Fitting a helical minibinder to a bacterial M15C peptidase

This site posed a mixed chemical problem: exposed hydrophobic side chains lay among lysines on the target's helices, next to loops rich in aspartate. A binder had to cover the greasy parts while leaving the nearby charges with either water or a suitable partner. The target was a bacterial peptidase M15C domain-containing protein, and the starting design was a 65-residue minibinder.

Target sequence: MMASRNPEDLTPALQAKYRLFDERMKAAGIPYRLTCTARTVKEQIALYAQGREALSKTNWLRKLAGLLPIKLFENRKKVTWTLASKHIVDLDDGNPNNDKARAFDIAIEKDRRPSWDLKADVNTNDIPDYEEAGRIGESVGLRWGGRFRKPDYVHFELP

Starting binder sequence: NEIVERLMEQLEEKEDSSSDSEEEILALMVRLLLALVDINASEEEIEKAFKKGFRVLSIFRRKNQ

The predicted pose of the binder on its target:
Amino acid sequence: MMASRNPEDLTPALQAKYRLFDERMKAAGIPYRLTCTARTVKEQIALYAQGREALSKTNWLRKLAGLLPIKLFENRKKVTWTLASKHIVDLDDGNPNNDKARAFDIAIEKDRRPSWDLKADVNTNDIPDYEEAGRIGESVGLRWGGRFRKPDYVHFELP
Amino acid sequence: NEIVERLMEQLEEKEDSSSDSEEEILALMVRLLLALVDINASEEEIEKAFKKGFRVLSIFRRKNQ
Repeated sequence: MMASRNPEDLTPALQAKYRLFDERMKAAGIPYRLTCTARTVKEQIALYAQGREALSKTNWLRKLAGLLPIKLFENRKKVTWTLASKHIVDLDDGNPNNDKARAFDIAIEKDRRPSWDLKADVNTNDIPDYEEAGRIGESVGLRWGGRFRKPDYVHFELP
Repeated sequence: NEIVERLMEQLEEKEDSSSDSEEEILALMVRLLLALVDINASEEEIEKAFKKGFRVLSIFRRKNQ
């Protein structure tokens, strides 16, 4: 994923909540990393096309966004469920305060590698790590994507 | 091309709307970009259309802060 992973690309309000989230994740013994903060509109459109459009169209949109092409098997699976993502920054409106993301994504780590195993319980407390991370995010006032009609367990955003 | 022109008009109409959603603007941008690809529009033409859509999105966001 070529999107920003830098917490400085979050709005100041989200940065404050992310710092609390990070503190509580560390206290819970749940290793994780940020995988996405900011995206451009071009990137979001290309990600939305994955799993929805023919491979050639998806890769054309990815080229427009400065992303590497994907292979056919990758294009069989959707990676995002909305076009109106809070990751999107508005880079061309002349207002730098709008160039910050209102959402971040994580990956729980297992053996120092990102893991998307929804049943993993690294800290052995009988709660899956992604569900526990979701509850931590909610405790600091974030909206967790795991509550969405189409769940996005890695995703956290300002309400 | 009539499809491209119609999509451009629909996108421009979104500048004046106060009740539309960001999702609708982005959906129009996707349709427009795909239509331009289908007619073998140049990268310059696609970039121009994208910049227009992005400006509409930016105006919408300012109105709905």

Every structure and outcome here came from prediction, with nothing measured at the bench.

In the starting model, the binder's second helix ran from target Leu83 and Ala84, past Ile45, to Lys57 and Trp60. Its third helix crossed target Val41 and Lys42 and reached the loop spanning Ile88 to Asp93. Each variant was made from the best design so far and compared with it.

Mutating arginine 61 to tryptophan, on the binder's third helix, reduced predicted binding. Arg61 had hydrogen-bonded to the backbone of target Ile88, although it also sat near the positive charge of target Arg102. With tryptophan, the binder could not be placed reliably. Any relief from charge repulsion apparently failed to make up for swapping a flexible donor for a bulky ring.

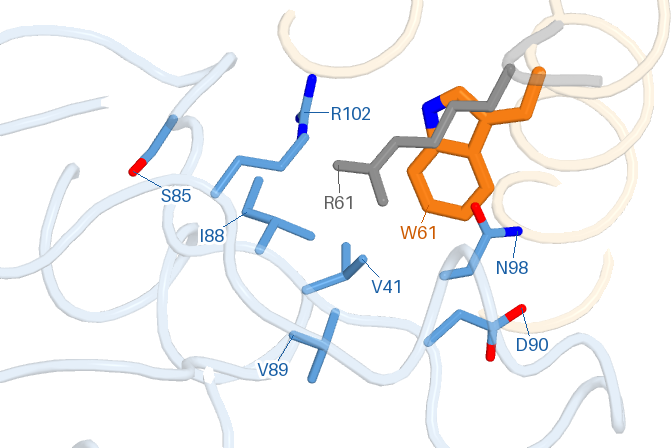
Arginine 61 to tryptophan, with the old side chain in gray, the new one in orange, and target residues including Ile88 and Arg102 in blue. Each close-up shows one of several predicted models, with close polar atoms joined by dashes; the description keeps to bonds found in a majority of the models.

The leucine 26 to valine variant was expected to bind less tightly than the starting design. Leu26, on the second helix, had rested against target Leu83 and Ala84, and the variant had no dependable binding mode. Valine is shorter and less comfortable in a helix, and either property could have contributed.

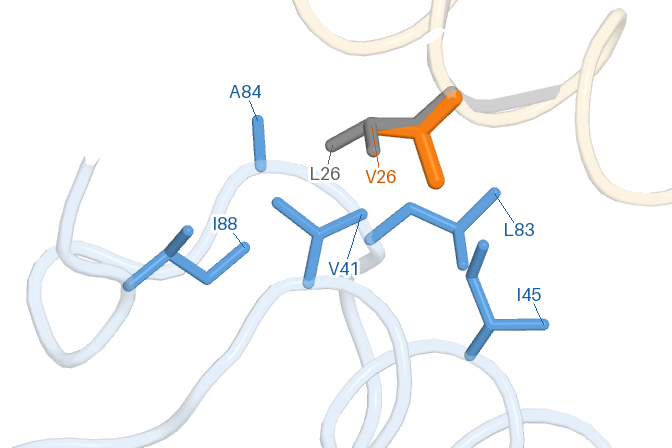
Leucine 26 to valine, overlaid on the earlier pose, near target Leu83 and Ala84.

For arginine 61 to phenylalanine, the prediction was unfavorable. A phenyl ring cannot donate the hydrogen bond that arginine had made to target Ile88, but the modelled complex was too uncertain to show what it did instead. The starting design stayed.

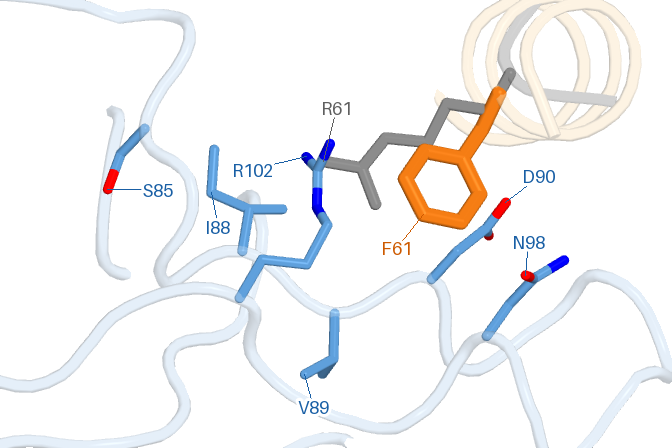
Arginine 61 to phenylalanine, overlaid on the earlier pose, near target Ile88, Asp90 and Arg102.

Changing phenylalanine 54 to tyrosine improved predicted binding, and this became the best design so far. On the third helix, Phe54 had touched target Val41, Leu91 and Asp92, and tyrosine kept the first two. Binder Ser58 gained a hydrogen bond to target Asp93, while binder Leu33 lost contact with target Leu61. The new hydroxyl had no evident partner, so the benefit may have come from a small adjustment against the loop.

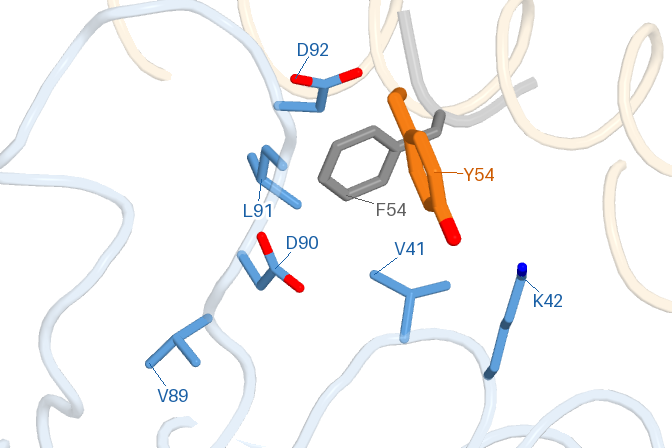
Phenylalanine 54 to tyrosine beside target Val41, Leu91 and Asp92.

With Tyr54 carried forward, arginine 61 to tyrosine was predicted to bind far less tightly. In this background Arg61 had lain against target Leu91 as well as bonding to the Ile88 backbone. Tyrosine gave no trustworthy placement, suggesting that a hydroxyl on a rigid ring was a poor substitute.

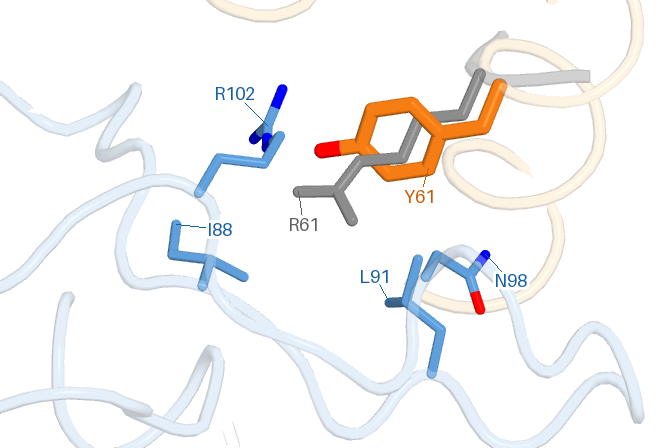
Arginine 61 to tyrosine among target Ile88, Leu91, Asn98 and Arg102.

The computed verdict on arginine 61 to methionine was strongly unfavorable. Methionine offered a flexible chain that might have covered target Leu91, but no donor for Ile88 and no charge. The binder's position became uncertain, so flexibility and greasiness alone seemed insufficient.

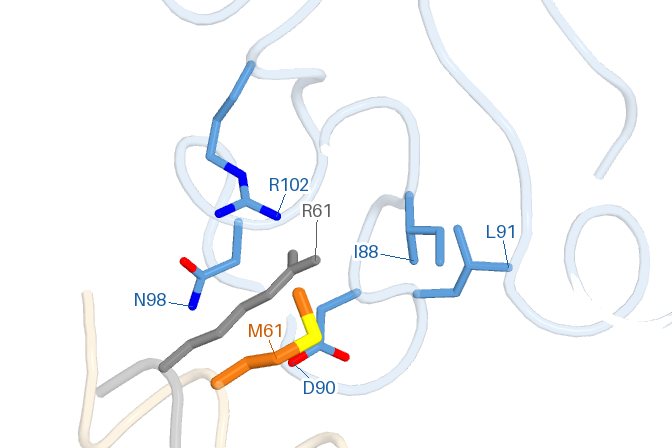
Arginine 61 to methionine near target Ile88, Asp90 and Leu91.

Replacing arginine 61 with lysine lowered predicted binding. Lysine kept the charge but only grazed target Ile88, giving up the backbone hydrogen bond and the Leu91 contact. Binder Leu33 regained its contact with target Leu61, which evidently did not compensate in this design.

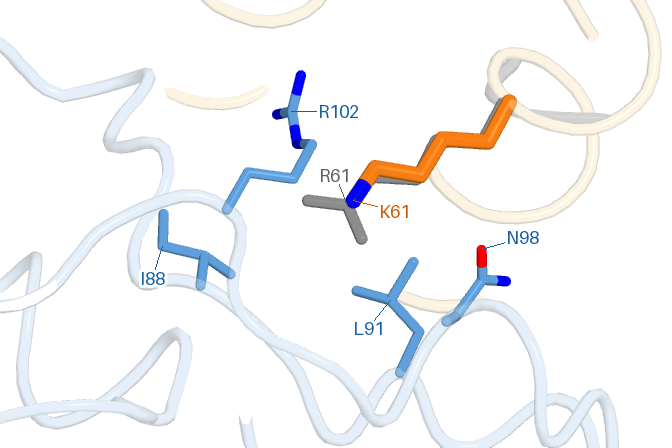
Arginine 61 to lysine near target Ile88, Leu91 and Arg102.

The arginine 61 to aspartate variant was expected to bind much more weakly. Reversing the charge might look attractive beside target Arg102, but aspartate is short, cannot donate to the Ile88 backbone, and would face an already acidic loop. Those were plausible causes only, since no convincing complex emerged.

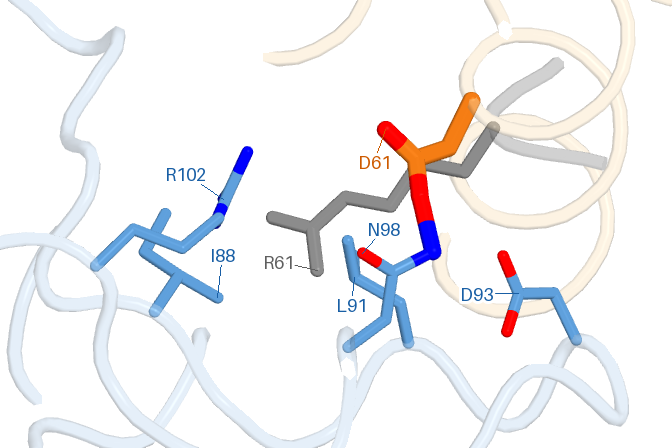
Arginine 61 to aspartate with target Ile88, Asp93 and Arg102.

For valine 37 to tyrosine, the prediction was strongly favorable. Val37, on the second helix, had touched only target Trp60. Tyrosine kept that contact, lay against target Lys57 and hydrogen-bonded to Ser56, while binder Leu33 picked up target Trp60 and Leu61. A broad ring can cover both a tryptophan and the hydrocarbon stem of a lysine, which probably suited this patch. The design with Tyr37 and Tyr54 became the best so far.

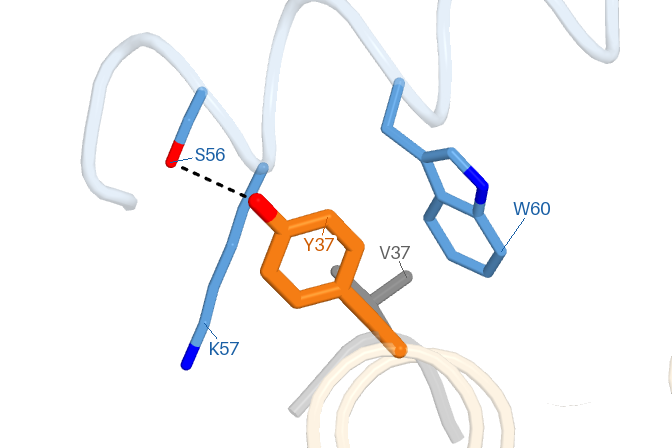
Valine 37 to tyrosine beside target Ser56, Lys57 and Trp60.

Mutating glutamate 23 to glutamine left predicted binding comparable. At this second-helix position, both residues hydrogen-bonded to target Thr82 and the backbone of Leu83 and Ala84, and both leaned on Leu83. Shape and hydrogen bonding therefore seemed more important than charge. Glu23 was retained.

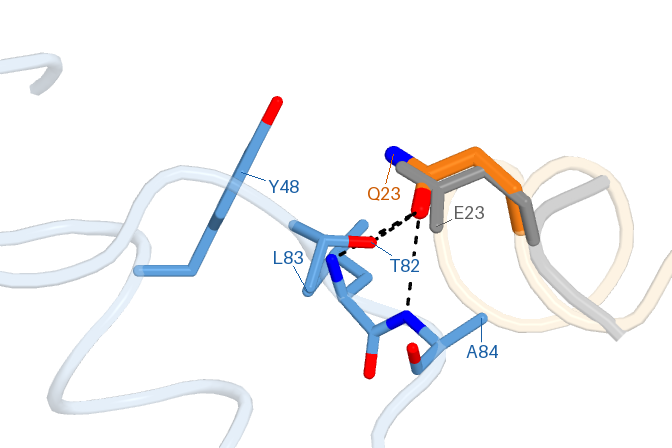
Glutamate 23 to glutamine at target Thr82, Leu83 and Ala84.

Arginine 61 to lysine, now made alongside Tyr37, was expected to bind about as well as the best design so far. Lysine again gave up arginine's hydrogen bond and packing, merely brushing target Ile88 and Asp90, while binder Glu22 gained contact with target Ala84. The added contacts around Tyr37 may have made the loss easier to absorb. Arginine stayed, but the same mutation had fared differently in two backgrounds.

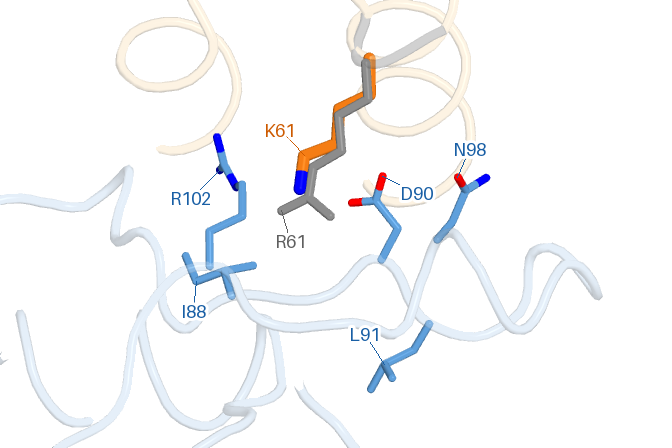
Arginine 61 to lysine near target Ile88, Asp90 and Leu91.

The computed effect of leucine 34 to isoleucine was neutral, and leucine was kept. Both isomers rested against target Glu53 and Lys57 from the second helix, suggesting that this spot was not particular about branching.

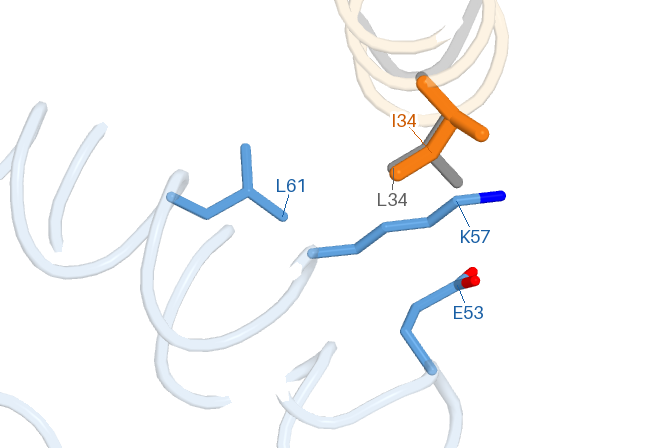
Leucine 34 to isoleucine beside target Glu53, Lys57 and Leu61.

Reverting tyrosine 54 to phenylalanine gave comparable predicted binding. The ring stayed on target Val41 and exchanged Leu91 for Lys42, and binder Leu57 also reached Val41. Tyr54 was kept, although its earlier advantage was no longer apparent with Tyr37 present.

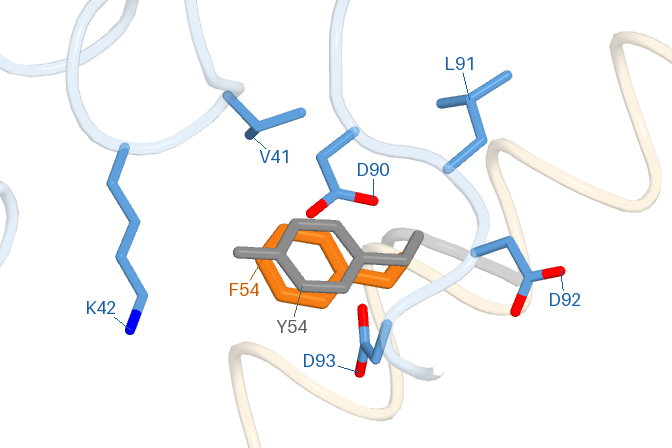
Tyrosine 54 to phenylalanine near target Val41, Lys42 and Leu91.

The leucine 34 to methionine variant was predicted to bind about equally well and was not adopted. Methionine preserved the contacts with target Glu53 and Lys57 and extended to Trp60 and Leu61. The contacts did not explain why that wider reach brought no gain.

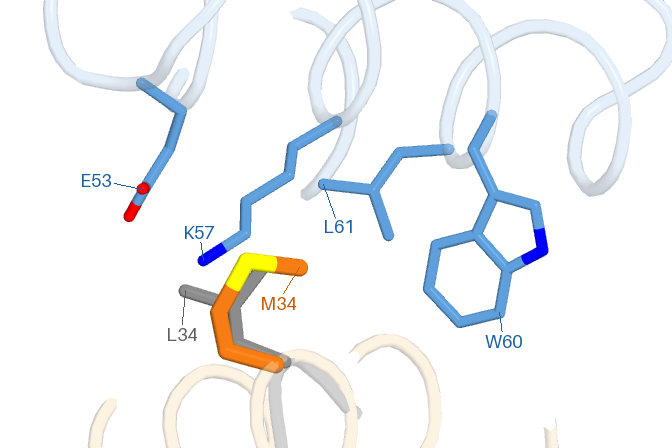
Leucine 34 to methionine with target Glu53, Lys57, Trp60 and Leu61.

For phenylalanine 50 to arginine, the prediction was strongly unfavorable. From the third helix, Phe50 had sat against target Lys42 and Leu64, whereas arginine found no lasting partner. The binder shifted, and its Glu23 lost both the packing on target Leu83 and the backbone hydrogen bonds to Leu83 and Ala84. Replacing a hydrophobic ring with a positive charge beside a lysine probably removed a support for the whole arrangement.

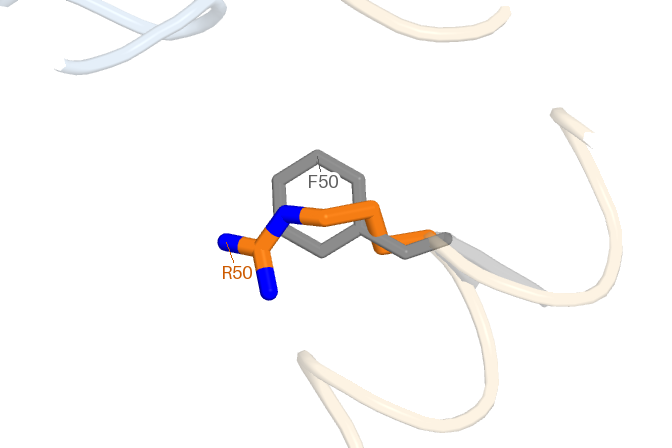
Phenylalanine 50 to arginine, with the old binder overlaid on the new pose and no target residue close enough to draw.

Changing serine 58 to asparagine made little difference to predicted binding. Serine, on the third helix, had touched and hydrogen-bonded to target Asp93, while asparagine only skimmed Asp92. Binder Glu22 gained contact with target Ala84. The serine's bond seemed dispensable or readily offset, and Ser58 remained.

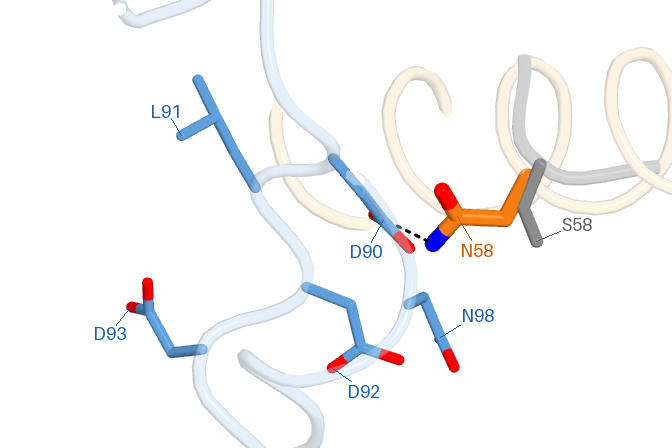
Serine 58 to asparagine beside target Asp90, Leu91, Asp92 and Asp93.

The tyrosine 54 to histidine variant was expected to match the best design so far, so tyrosine stayed. The smaller ring lost target Leu91 but held Val41, the contact shared by every ring tried at this position.

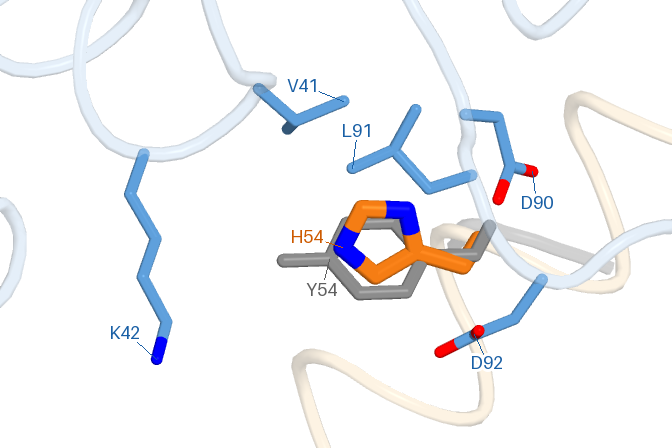
Tyrosine 54 to histidine near target Val41, Lys42 and Leu91.

The computed verdict on glutamate 22 to leucine was favorable, and the mutation was carried forward. Glu22, on the second helix, had formed a salt bridge with target Arg102, whereas leucine nestled against target Ala84 and Leu91. Exposed salt bridges compete with water, so covering nonpolar surface may have been worth more. The interface also adjusted elsewhere: binder Tyr37 gained packing on target Ser56, binder Leu57 met target Val41, and the backbones of binder Ser58 and target Leu91 formed a hydrogen bond. In exchange, binder Leu26 left target Ala84, binder Tyr54 left target Leu91, and binder Arg61 lost its bond to target Ile88. That bond was thus not essential in every setting.

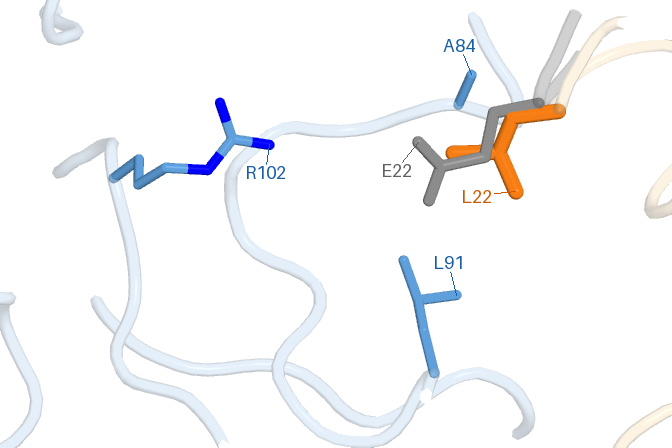
Glutamate 22 to leucine among target Ala84, Leu91 and Arg102.

Mutating tyrosine 37 to phenylalanine left predicted binding comparable, and tyrosine was retained. Phenylalanine lost the hydrogen bond to target Ser56 but still covered Ser56, Lys57 and Trp60. This pointed to the ring as the main source of the earlier gain over valine.

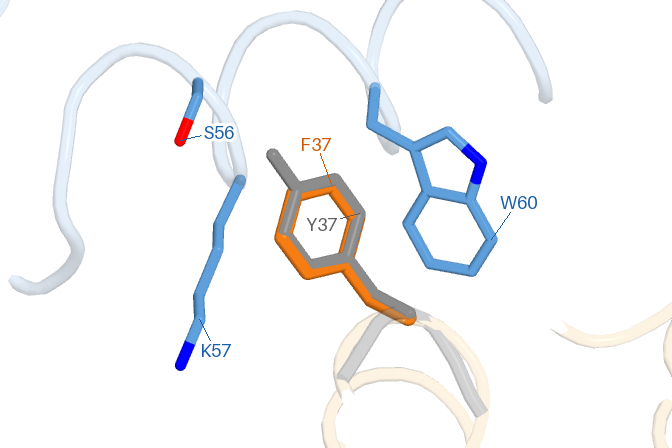
Tyrosine 37 to phenylalanine beside target Ser56, Lys57 and Trp60.

The best design overall combined phenylalanine 54 to tyrosine, valine 37 to tyrosine and glutamate 22 to leucine. It was predicted to bind far better than the start, with a confidently modelled interface.

Final binder sequence: NEIVERLMEQLEEKEDSSSDSLEEILALMVRLLLALYDINASEEEIEKAFKKGYRVLSIFRRKNQ

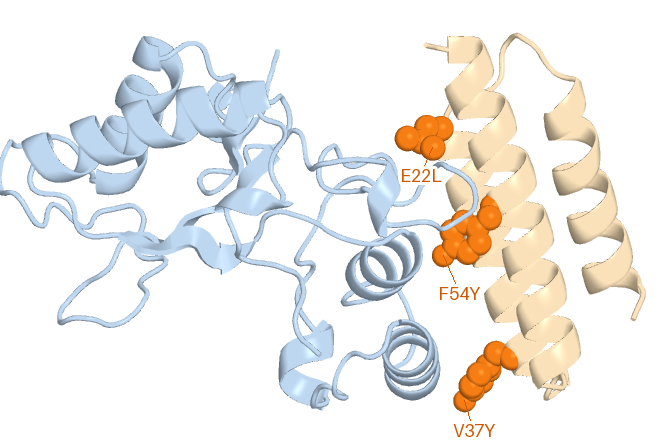
The final complex, with the target in pale blue, the binder in pale orange, and the side chains that differ from the start as orange spheres.

Taken together, the predictions favored a hydrophobic binder face with polar residues at its edges. They preferred an aromatic ring at binder position 37 against target Lys57 and Trp60, leucine at 22 against target Ala84 and Leu91, leucine at 26 on target Leu83, and phenylalanine at 50 against target Lys42 and Leu64. Binder Met29, Val30 and Leu33 covered target Ile45 but were never varied. Position 54 accepted tyrosine, phenylalanine or histidine once Tyr37 was present, and position 34 accepted leucine, isoleucine or methionine.

At the edges, the predictions favored glutamate or glutamine at binder position 23 for hydrogen bonding to the target's Thr82 to Ala84 loop, and arginine at 61, which ended up against target Leu91 and paired with Asp99. Binder Asp38 and Arg62 formed salt bridges with target Lys57 and Asp92, respectively, though their importance went untested. The changes the predictions argued against were shortening Leu26 to valine, putting arginine at 50, and giving position 61 an aromatic ring, methionine or aspartate, with even lysine tolerated there in only one of two backgrounds.